# Nanobody substitutions against quinol monooxygenase YgiN

The target was quinol monooxygenase YgiN from Bacteroidota.

Target sequence: MIQSKENIVITATYQVGEENLPVVLELLRQVQSLSVLESGCMYYQAHQTMENPGEIFLYEIYENEKALNQHRLSQHFQEIVVQQIVPLLQSRNVSILKPII

Starting nanobody, numbered sequentially along the chain: QVQLVESGGGLVQAGGSLRLSCAASGYTDSLDVMGWFRQAPGKEREGVAAMELSDGSTLYADSVKGRFTISRDKGKNTVYLQMDSLKPEDTATYYCAARADIGAIGGRPHWGQGTQVTVSS

Predicted complex (target, then binder):
């Protein structure tokens, strides 16, 4: 319906220790609120695994590679994700995907 | 379908205040987030403040915390940016943005045309 061959999908899995989880969740709320206002961001949602609250799954869709690059260069990505969230994580796995069909 | 109209920019001396407003019109019942970005000449556009319209939760860039306040009127379709203790580095074009249906894939934000804020020393 809305996706095209140029769309870029990001998935990320974060593992967060119990002591840092409340702070990471609040920081994710902030970055989500600014990310959804980017002109090329089509979807941005953080999810929490129901049986493992310390496991967070992000699902993001950008219009094209330029939009993804703009997100990664944004002040909110650099200041919140890179400088504040990442140091609090036990692990972080990111995949950059393109739609097959 | 959603239109955003900014107002309130202008020229002000350092230490002064301005209040920006952004009125949303059109199909606004599903707006979830409204916020402000700014862009200084030669720099990237950066987020300044945003509000989640469902519960009024706010966020601010570190550079403006304690000086800028985002708020809204009743009806939830106009947001304001009160800018106090302005500094020359706050000089920028300020843009209002709004996003509907953040739970749906493929939505896009709406942007205003921007209003200039110039802070002189």
């Amino acid at each position: 319906m809305i996706q095209s061959k140029e769309n870029i999908v990001i998935t990320a899995t974060y593992q967060v220790g119990e002591e840092n989880l409340p702070v990471v969740l609040e920081l994710l709320r902030q970055v989500q609120s600014l990310s959804v206002l980017e002109s090329g961001c089509m979807y941005y949602q953080a999810h929490q695994t129901m049986e493992n609250p310390g496991e967070i799954f992000l699902y993001e869709i950008y219009e094209n590679e330029k939009a993804l690059n703009q997100h990664r260069l944004s002040q909110h990505f650099q200041e919140i994700v890179v400088q504040q969230i990442v140091p609090l994580l036990q692990s972080r796995n990111v995949s950059i995907l393109k739609p097959i069909i | 379908q959603v239109q955003l109209v900014e107002s309130g920019g202008g020229l002000v001396q350092a230490g002064g205040s301005l209040r920006l407003s952004c009125a949303a019109s059109g199909y606004t019942d599903s707006l979830d987030v409204m916020g402000w970005f700014r862009q200084a000449p030669g720099k990237e556009r950066e987020g300044v403040a945003a509000m989640e319209l469902s519960d009024g939760s706010t966020l601010y860039a570190d550079s403006v915390k304690g000086r800028f306040t985002i708020s809204r009127d009743k009806g939830k379709n106009t947001v304001y940016l009160q800018m106090d203790s302005l500094k020359p580095e706050d000089t920028a074009t300020y843009y209002c943005a709004a996003r509907a249906d953040i739970g749906a894939i493929g939505g896009r934000p709406h942007w205003g045309q921007g209003t200039q804020v110039t802070v002189s020393s």

All structures and binding changes were predicted by computer, and none was measured.

## CDR1 and the CDR3 loop

In round 1, with arginine in place of the binder's Gly35 and alanine in place of Gly106, the nanobody was predicted to rank far below its parent, the starting design. Gly35, in CDR1, had grazed target Leu37, while Gly106, in CDR3, had made a backbone-to-backbone hydrogen bond with target Met42. The variant could not be placed reliably on the target. Either site may have lacked room for a side chain.

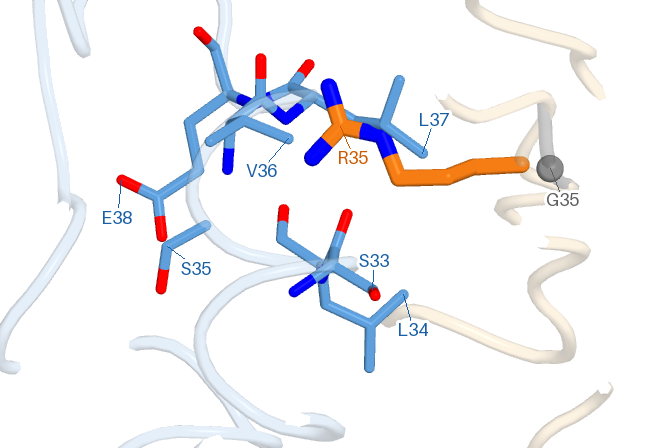
Arginine in place of Gly35, laid onto the parent's pose near target Leu34 and Leu37, with the old side chain gray, the new one orange and target residues blue. Throughout, dashed lines are the polar contacts of just the one model drawn; the description keeps to bonds found in a majority of the models.

The round 2 variant, with threonine in place of Arg99 and arginine in place of Ala104, was expected to bind far less avidly than the parent. Arg99 had reached from CDR3 to pack against target Val36 and hydrogen-bond to the backbone of target Val36, Cys41 and Met42. Ala104 had only brushed target Met42 and Tyr43. No trustworthy pose emerged, perhaps because threonine was too short or the new arginine too bulky.

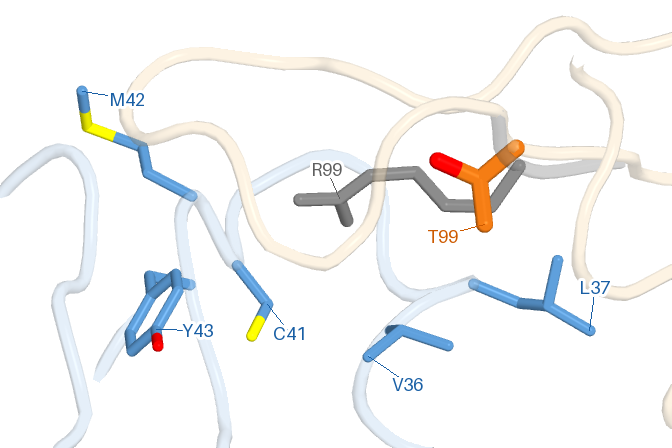
Threonine in place of Arg99, with target Val36, Cys41 and Met42.

## CDR2 and CDR3 along the target helix

Round 3 put glutamine in place of Glu52 and alanine in place of Pro109, a pair expected to come out ahead of the parent if tested. In CDR2, Gln52 gave up the salt bridge to target Arg29 but still packed against it and hydrogen-bonded to target Ser33. Ala109 retained only Leu37 of proline's target partners, Leu37, Glu38 and Ser39. The binder's hydrogen bond to target Arg29 moved from Thr58 to Ser57. These contacts did not explain the gain. The variant became the parent.

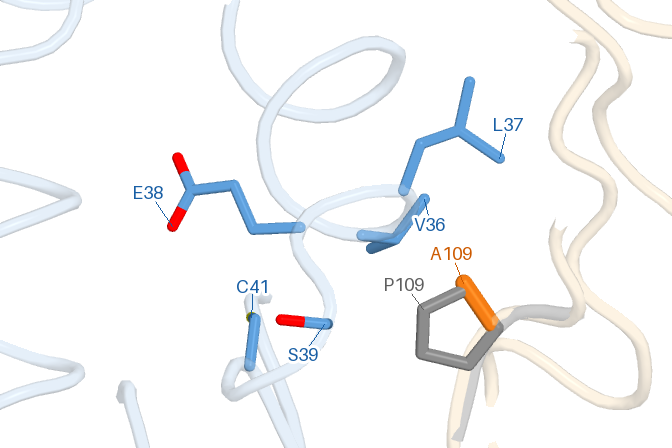
Alanine in place of Pro109, with target Leu37, Glu38 and Ser39.

As for round 4, with serine in place of Gln52 and valine in place of Ile102, predicted binding ended up about the same. The short serine lost steady contact with target Arg29 and Ser33, while valine still packed against target Val36. Thr58 regained its backbone hydrogen bond to target Arg29, possibly compensating. The parent was kept.

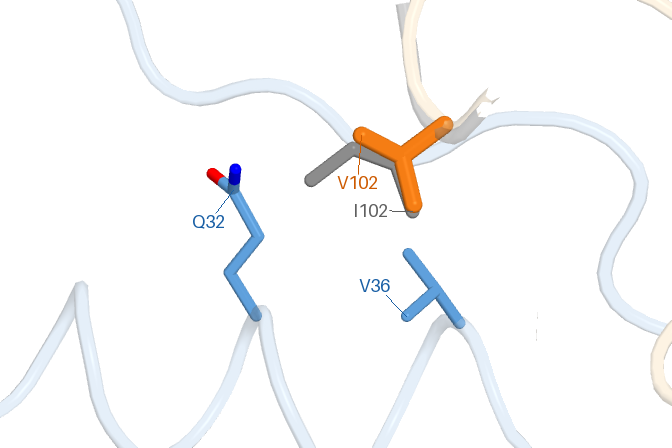
Valine in place of Ile102, with target Gln32 and Val36.

In round 5, glutamate in place of Thr58 and methionine in place of Gly107 weakened predicted binding. Threonine had grazed target Arg29, but glutamate made no lasting contact despite its complementary charge. Methionine, like glycine, only skimmed target Cys41 and Met42, so its bulk added no packing. Neither was kept.

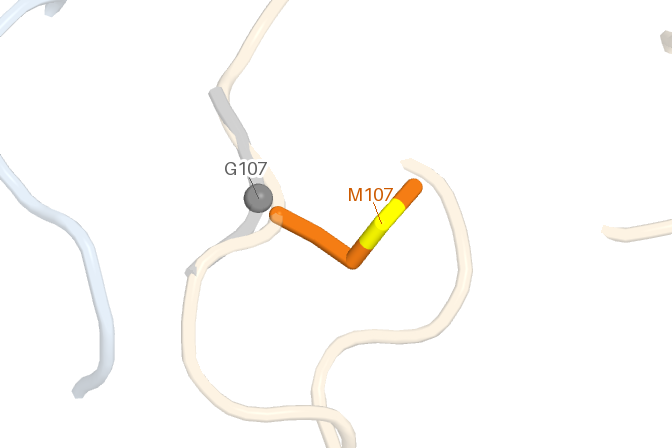
Methionine in place of Gly107, with no target residue close enough to be drawn.

## The surface around target Leu37

In round 6, with isoleucine in place of Val33, the binder was predicted to rank above the parent. This CDR1 position packed against target Ser33, Val36 and Leu37 both before and after, and the extra carbon plausibly filled that largely hydrophobic patch better. Elsewhere, Ile105 gained target Met1, and framework Asp62 no longer sat near the like charge of target Glu79. Glu46 lost its hydrogen bond to target Gln75, and Thr58 replaced Ser57 in bonding to target Arg29. This became the parent.

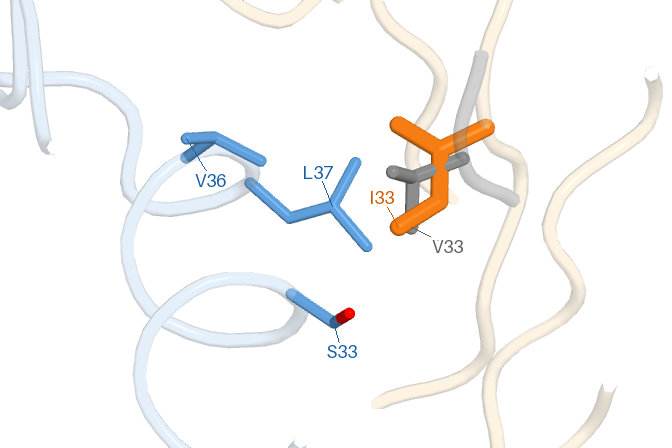
Isoleucine in place of Val33, with target Ser33, Val36 and Leu37.

The round 7 variant, with phenylalanine in place of Ile33 and tryptophan in place of Met34, was expected to bind far less avidly than the parent. Phenylalanine kept target Ser33 and Val36 but lost Leu37, which tryptophan, like methionine, merely grazed. Although some contacts formed elsewhere, Gln52 lost its hydrogen bond to target Ser33, Arg99 its bond to target Met42, and Ile105 its packing against target Tyr43. The aromatic bulk may have shifted the binder.

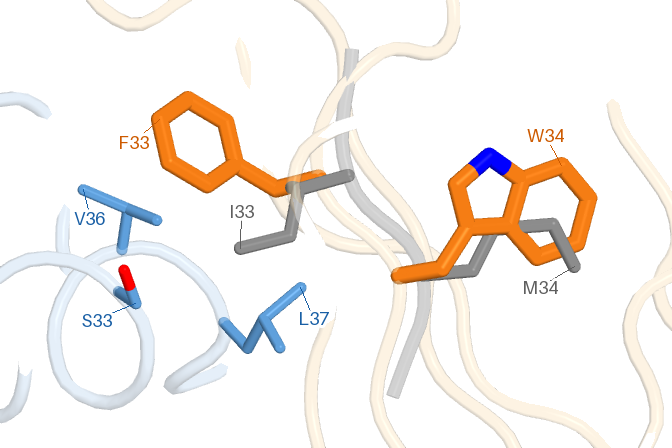
Phenylalanine in place of Ile33 and tryptophan in place of Met34, with target Ser33, Val36 and Leu37.

Round 8 put arginine in place of Gly35 and threonine in place of Ile105, a pair expected to finish far behind the parent. Ile105 had packed against target Met1, Tyr43 and Ile61, a hydrophobic group poorly suited to a smaller, polar residue. Arginine might also have crowded target Leu37, as suspected in round 1. With no reliable pose, the cause stayed open.

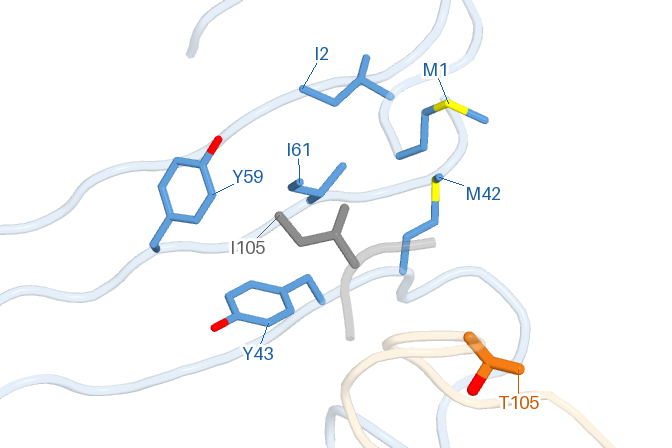
Threonine in place of Ile105, laid onto the parent's pose near target Met1, Tyr43 and Ile61.

As for glycine in place of Ala109, in round 9, the binder was predicted to bind about as well as before. Packing against target Leu37 gave way to a backbone-to-backbone hydrogen bond with target Glu38, apparently an even trade. Alanine stayed.

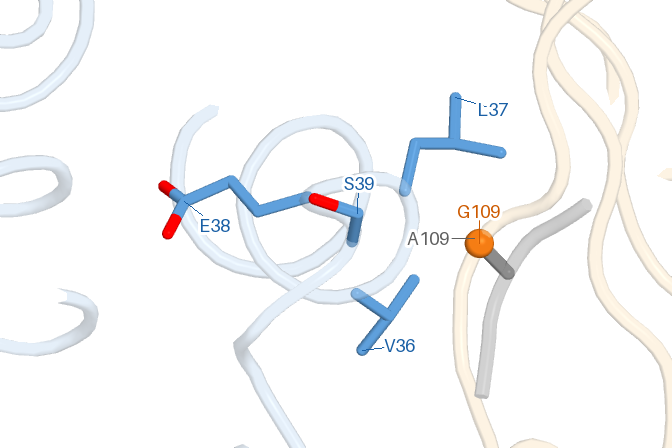
Glycine in place of Ala109, with target Leu37 and Glu38.

## CDR3 and its CDR1 neighbours

In round 10, alanine in place of Gly107 and glutamine in place of Arg108 reduced predicted binding. Arg108 had packed against target Met42 and formed a salt bridge with target Glu63, whereas neutral glutamine only grazed Glu63. Alanine left the faint contacts at 107 unchanged. The lost charge pair was a plausible cause, though it was not isolated.

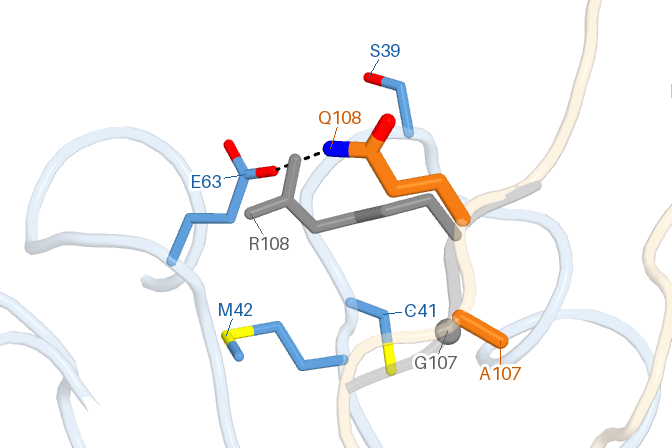
Glutamine in place of Arg108 and alanine in place of Gly107, with target Met42 and Glu63.

In round 11, with phenylalanine in place of both Ile102 and Gly103, and asparagine in place of Gly107, the binder was predicted to rank below the parent. Phe102 still packed against target Val36, and Phe103 exchanged a faint contact with target Tyr43 for packing against target Gln45. Asn107 brushed only target Met42. The contacts offered no clear reason, but replacing two glycines may have strained the loop.

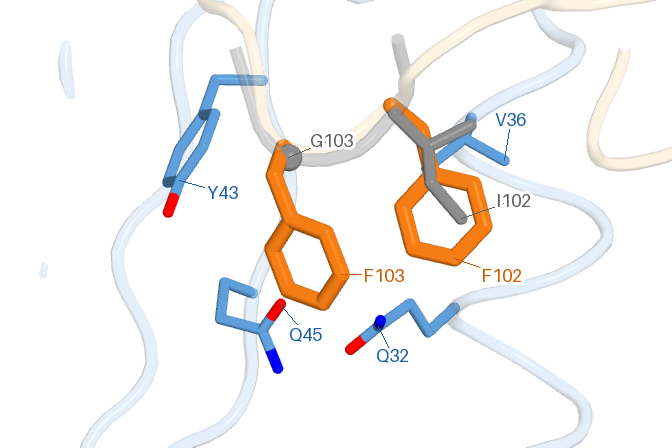
Phenylalanine in place of Ile102 and Gly103, with target Val36, Tyr43 and Gln45.

The round 12 variant, with valine in place of Ile33, leucine in place of Ala104 and serine in place of Gly106, was expected to bind far less avidly than the parent. It yielded no dependable pose. Valine had been accommodated in earlier parents, so suspicion fell on enlarging the two CDR3 residues beside target Met42.

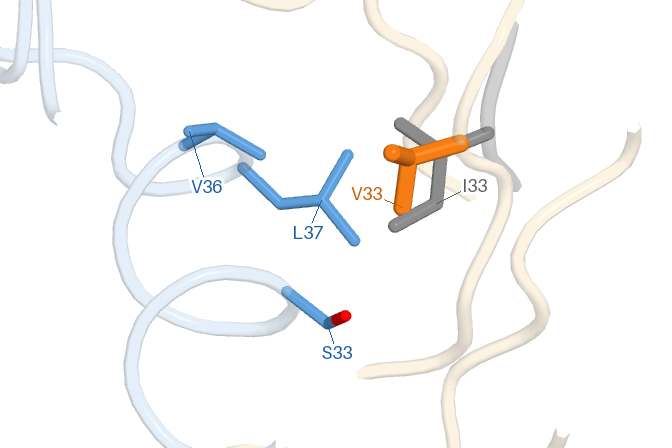
Valine in place of Ile33, with target Ser33, Val36 and Leu37.

Round 13 put leucine in place of Ile33, tyrosine in place of Gly35 and tyrosine in place of Arg108, a set expected to fall far behind the parent. Again the pose was unreliable. The substitutions reshaped two positions beside target Leu37 and removed the charge paired with target Glu63, and any could have mattered.

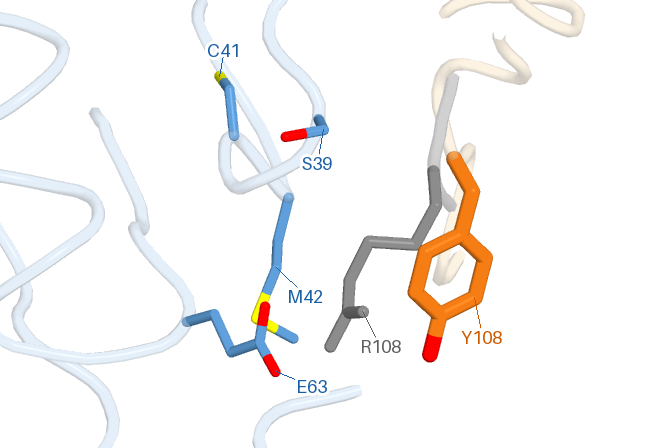
Tyrosine in place of Arg108, laid onto the parent's pose near target Met42 and Glu63.

## CDR2 and the basic residues of CDR3

As for round 14, with proline in place of Thr58, valine in place of Leu59 and lysine in place of Arg108, predicted binding ended up better. Pro58 kept the backbone hydrogen bond to target Arg29, and Val59 still packed against target Gln30 and Leu34. Lys108 preserved the salt bridge to target Glu63 without packing against Met42. The binder's Ala50 gained target Ser33 and Leu34, and Gln52 packed against target Arg29 again, while Ile33 lost target Val36. CDR2 may have settled closer to the helix. All three substitutions were carried forward.

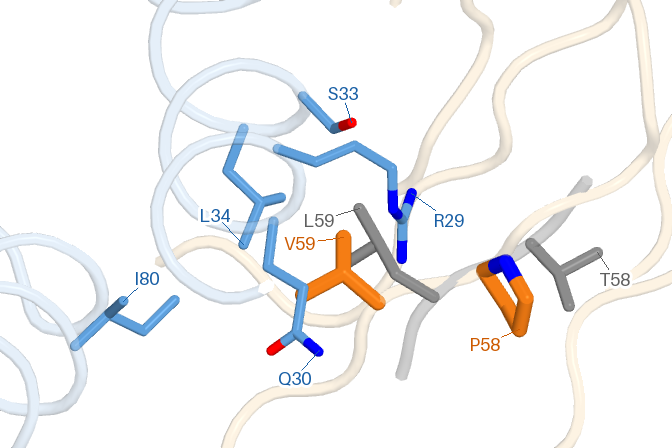
Valine in place of Leu59 and proline in place of Thr58, with target Arg29, Gln30 and Leu34.

In round 15, lysine in place of Arg99 and arginine in place of Lys108 had little effect on predicted binding. Lys99 kept the packing against target Val36 but lost arginine's backbone hydrogen bonds. Arg108 maintained the salt bridge and also packed against target Glu63. The parent was kept.

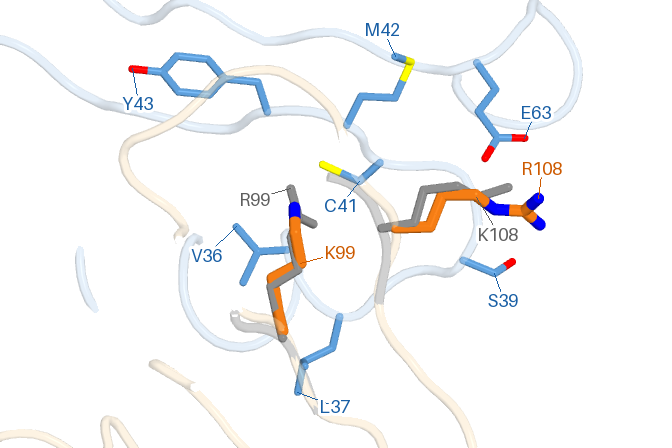
Lysine in place of Arg99 and arginine in place of Lys108, with target Val36, Met42 and Glu63.

In round 16, with only lysine in place of Arg99, the binder was predicted to rank alongside the parent. The hydrogen bonds vanished again, as did Ile105's contact with target Ile61, while packing against target Val36 remained. Those bonds therefore seemed dispensable, and comparison with round 15 suggested that either basic residue served at 108. Arg99 stayed.

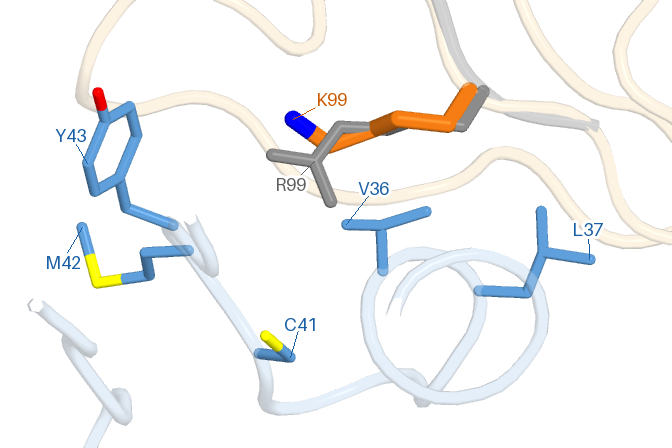
Lysine in place of Arg99, with target Val36, Cys41 and Met42.

The round 17 variant, with threonine in place of Ala104, was expected to bind about as well as the parent. Both residues only brushed target Met42 and Tyr43, so this modest enlargement apparently neither crowded nor added anything. Alanine stayed.

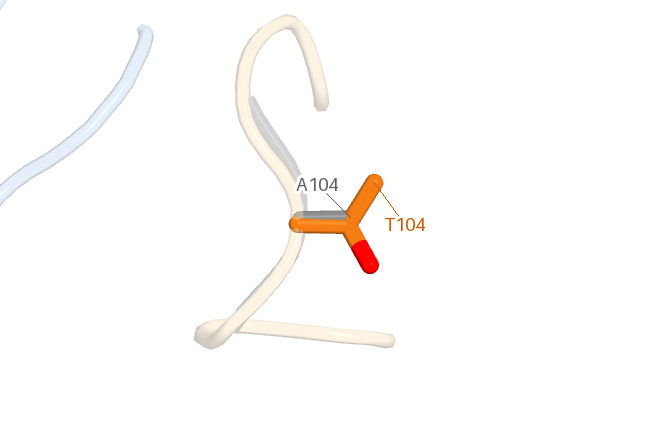
Threonine in place of Ala104, with no target residue close enough to be drawn.

## What the target wanted from a binder

The best design came from round 14. It carried Ile33, Gln52, Pro58, Val59, Lys108 and Ala109, had a confidently modelled interface, and was predicted to bind far better than the start.

Best sequence: QVQLVESGGGLVQAGGSLRLSCAASGYTDSLDIMGWFRQAPGKEREGVAAMQLSDGSPVYADSVKGRFTISRDKGKNTVYLQMDSLKPEDTATYYCAARADIGAIGGKAHWGQGTQVTVSS

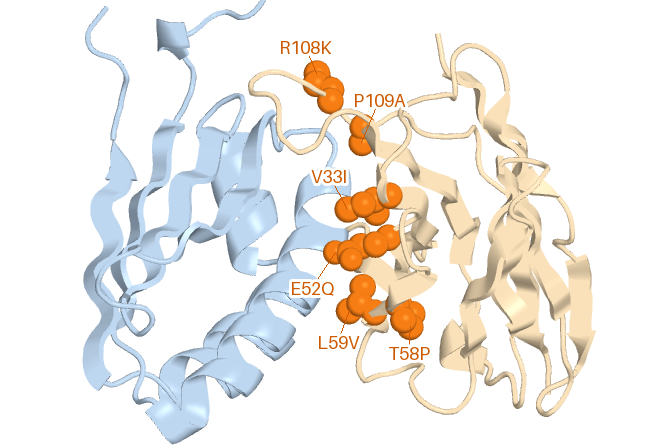
The final complex, with the target pale blue, the binder pale orange and the side chains that differ from the start as orange spheres.

The predictions favored hydrophobic cover for the target helix around Ser33, Leu34, Val36 and Leu37, supplied by binder positions 33, 37, 50, 59, 97, 102 and 109. Isoleucine at 33 was the only gain traced to a single substitution. Target Arg29 was met by Gln52 and the backbone at 58, with no salt bridge needed.

In CDR3, the predictions favored a long basic residue at 99, isoleucine at 105 against target Tyr43 and Ile61, glycine at 106 against the target Met42 backbone, and lysine or arginine at 108 for target Glu63.

They disfavored replacing the binder's Gly35, Gly106 or Gly107, putting aromatics at 33 and 34 or large residues at 104, shortening 99 or 105, and removing the charge at 108. Each of those changes was tried only alongside others, so each warning remained an inference.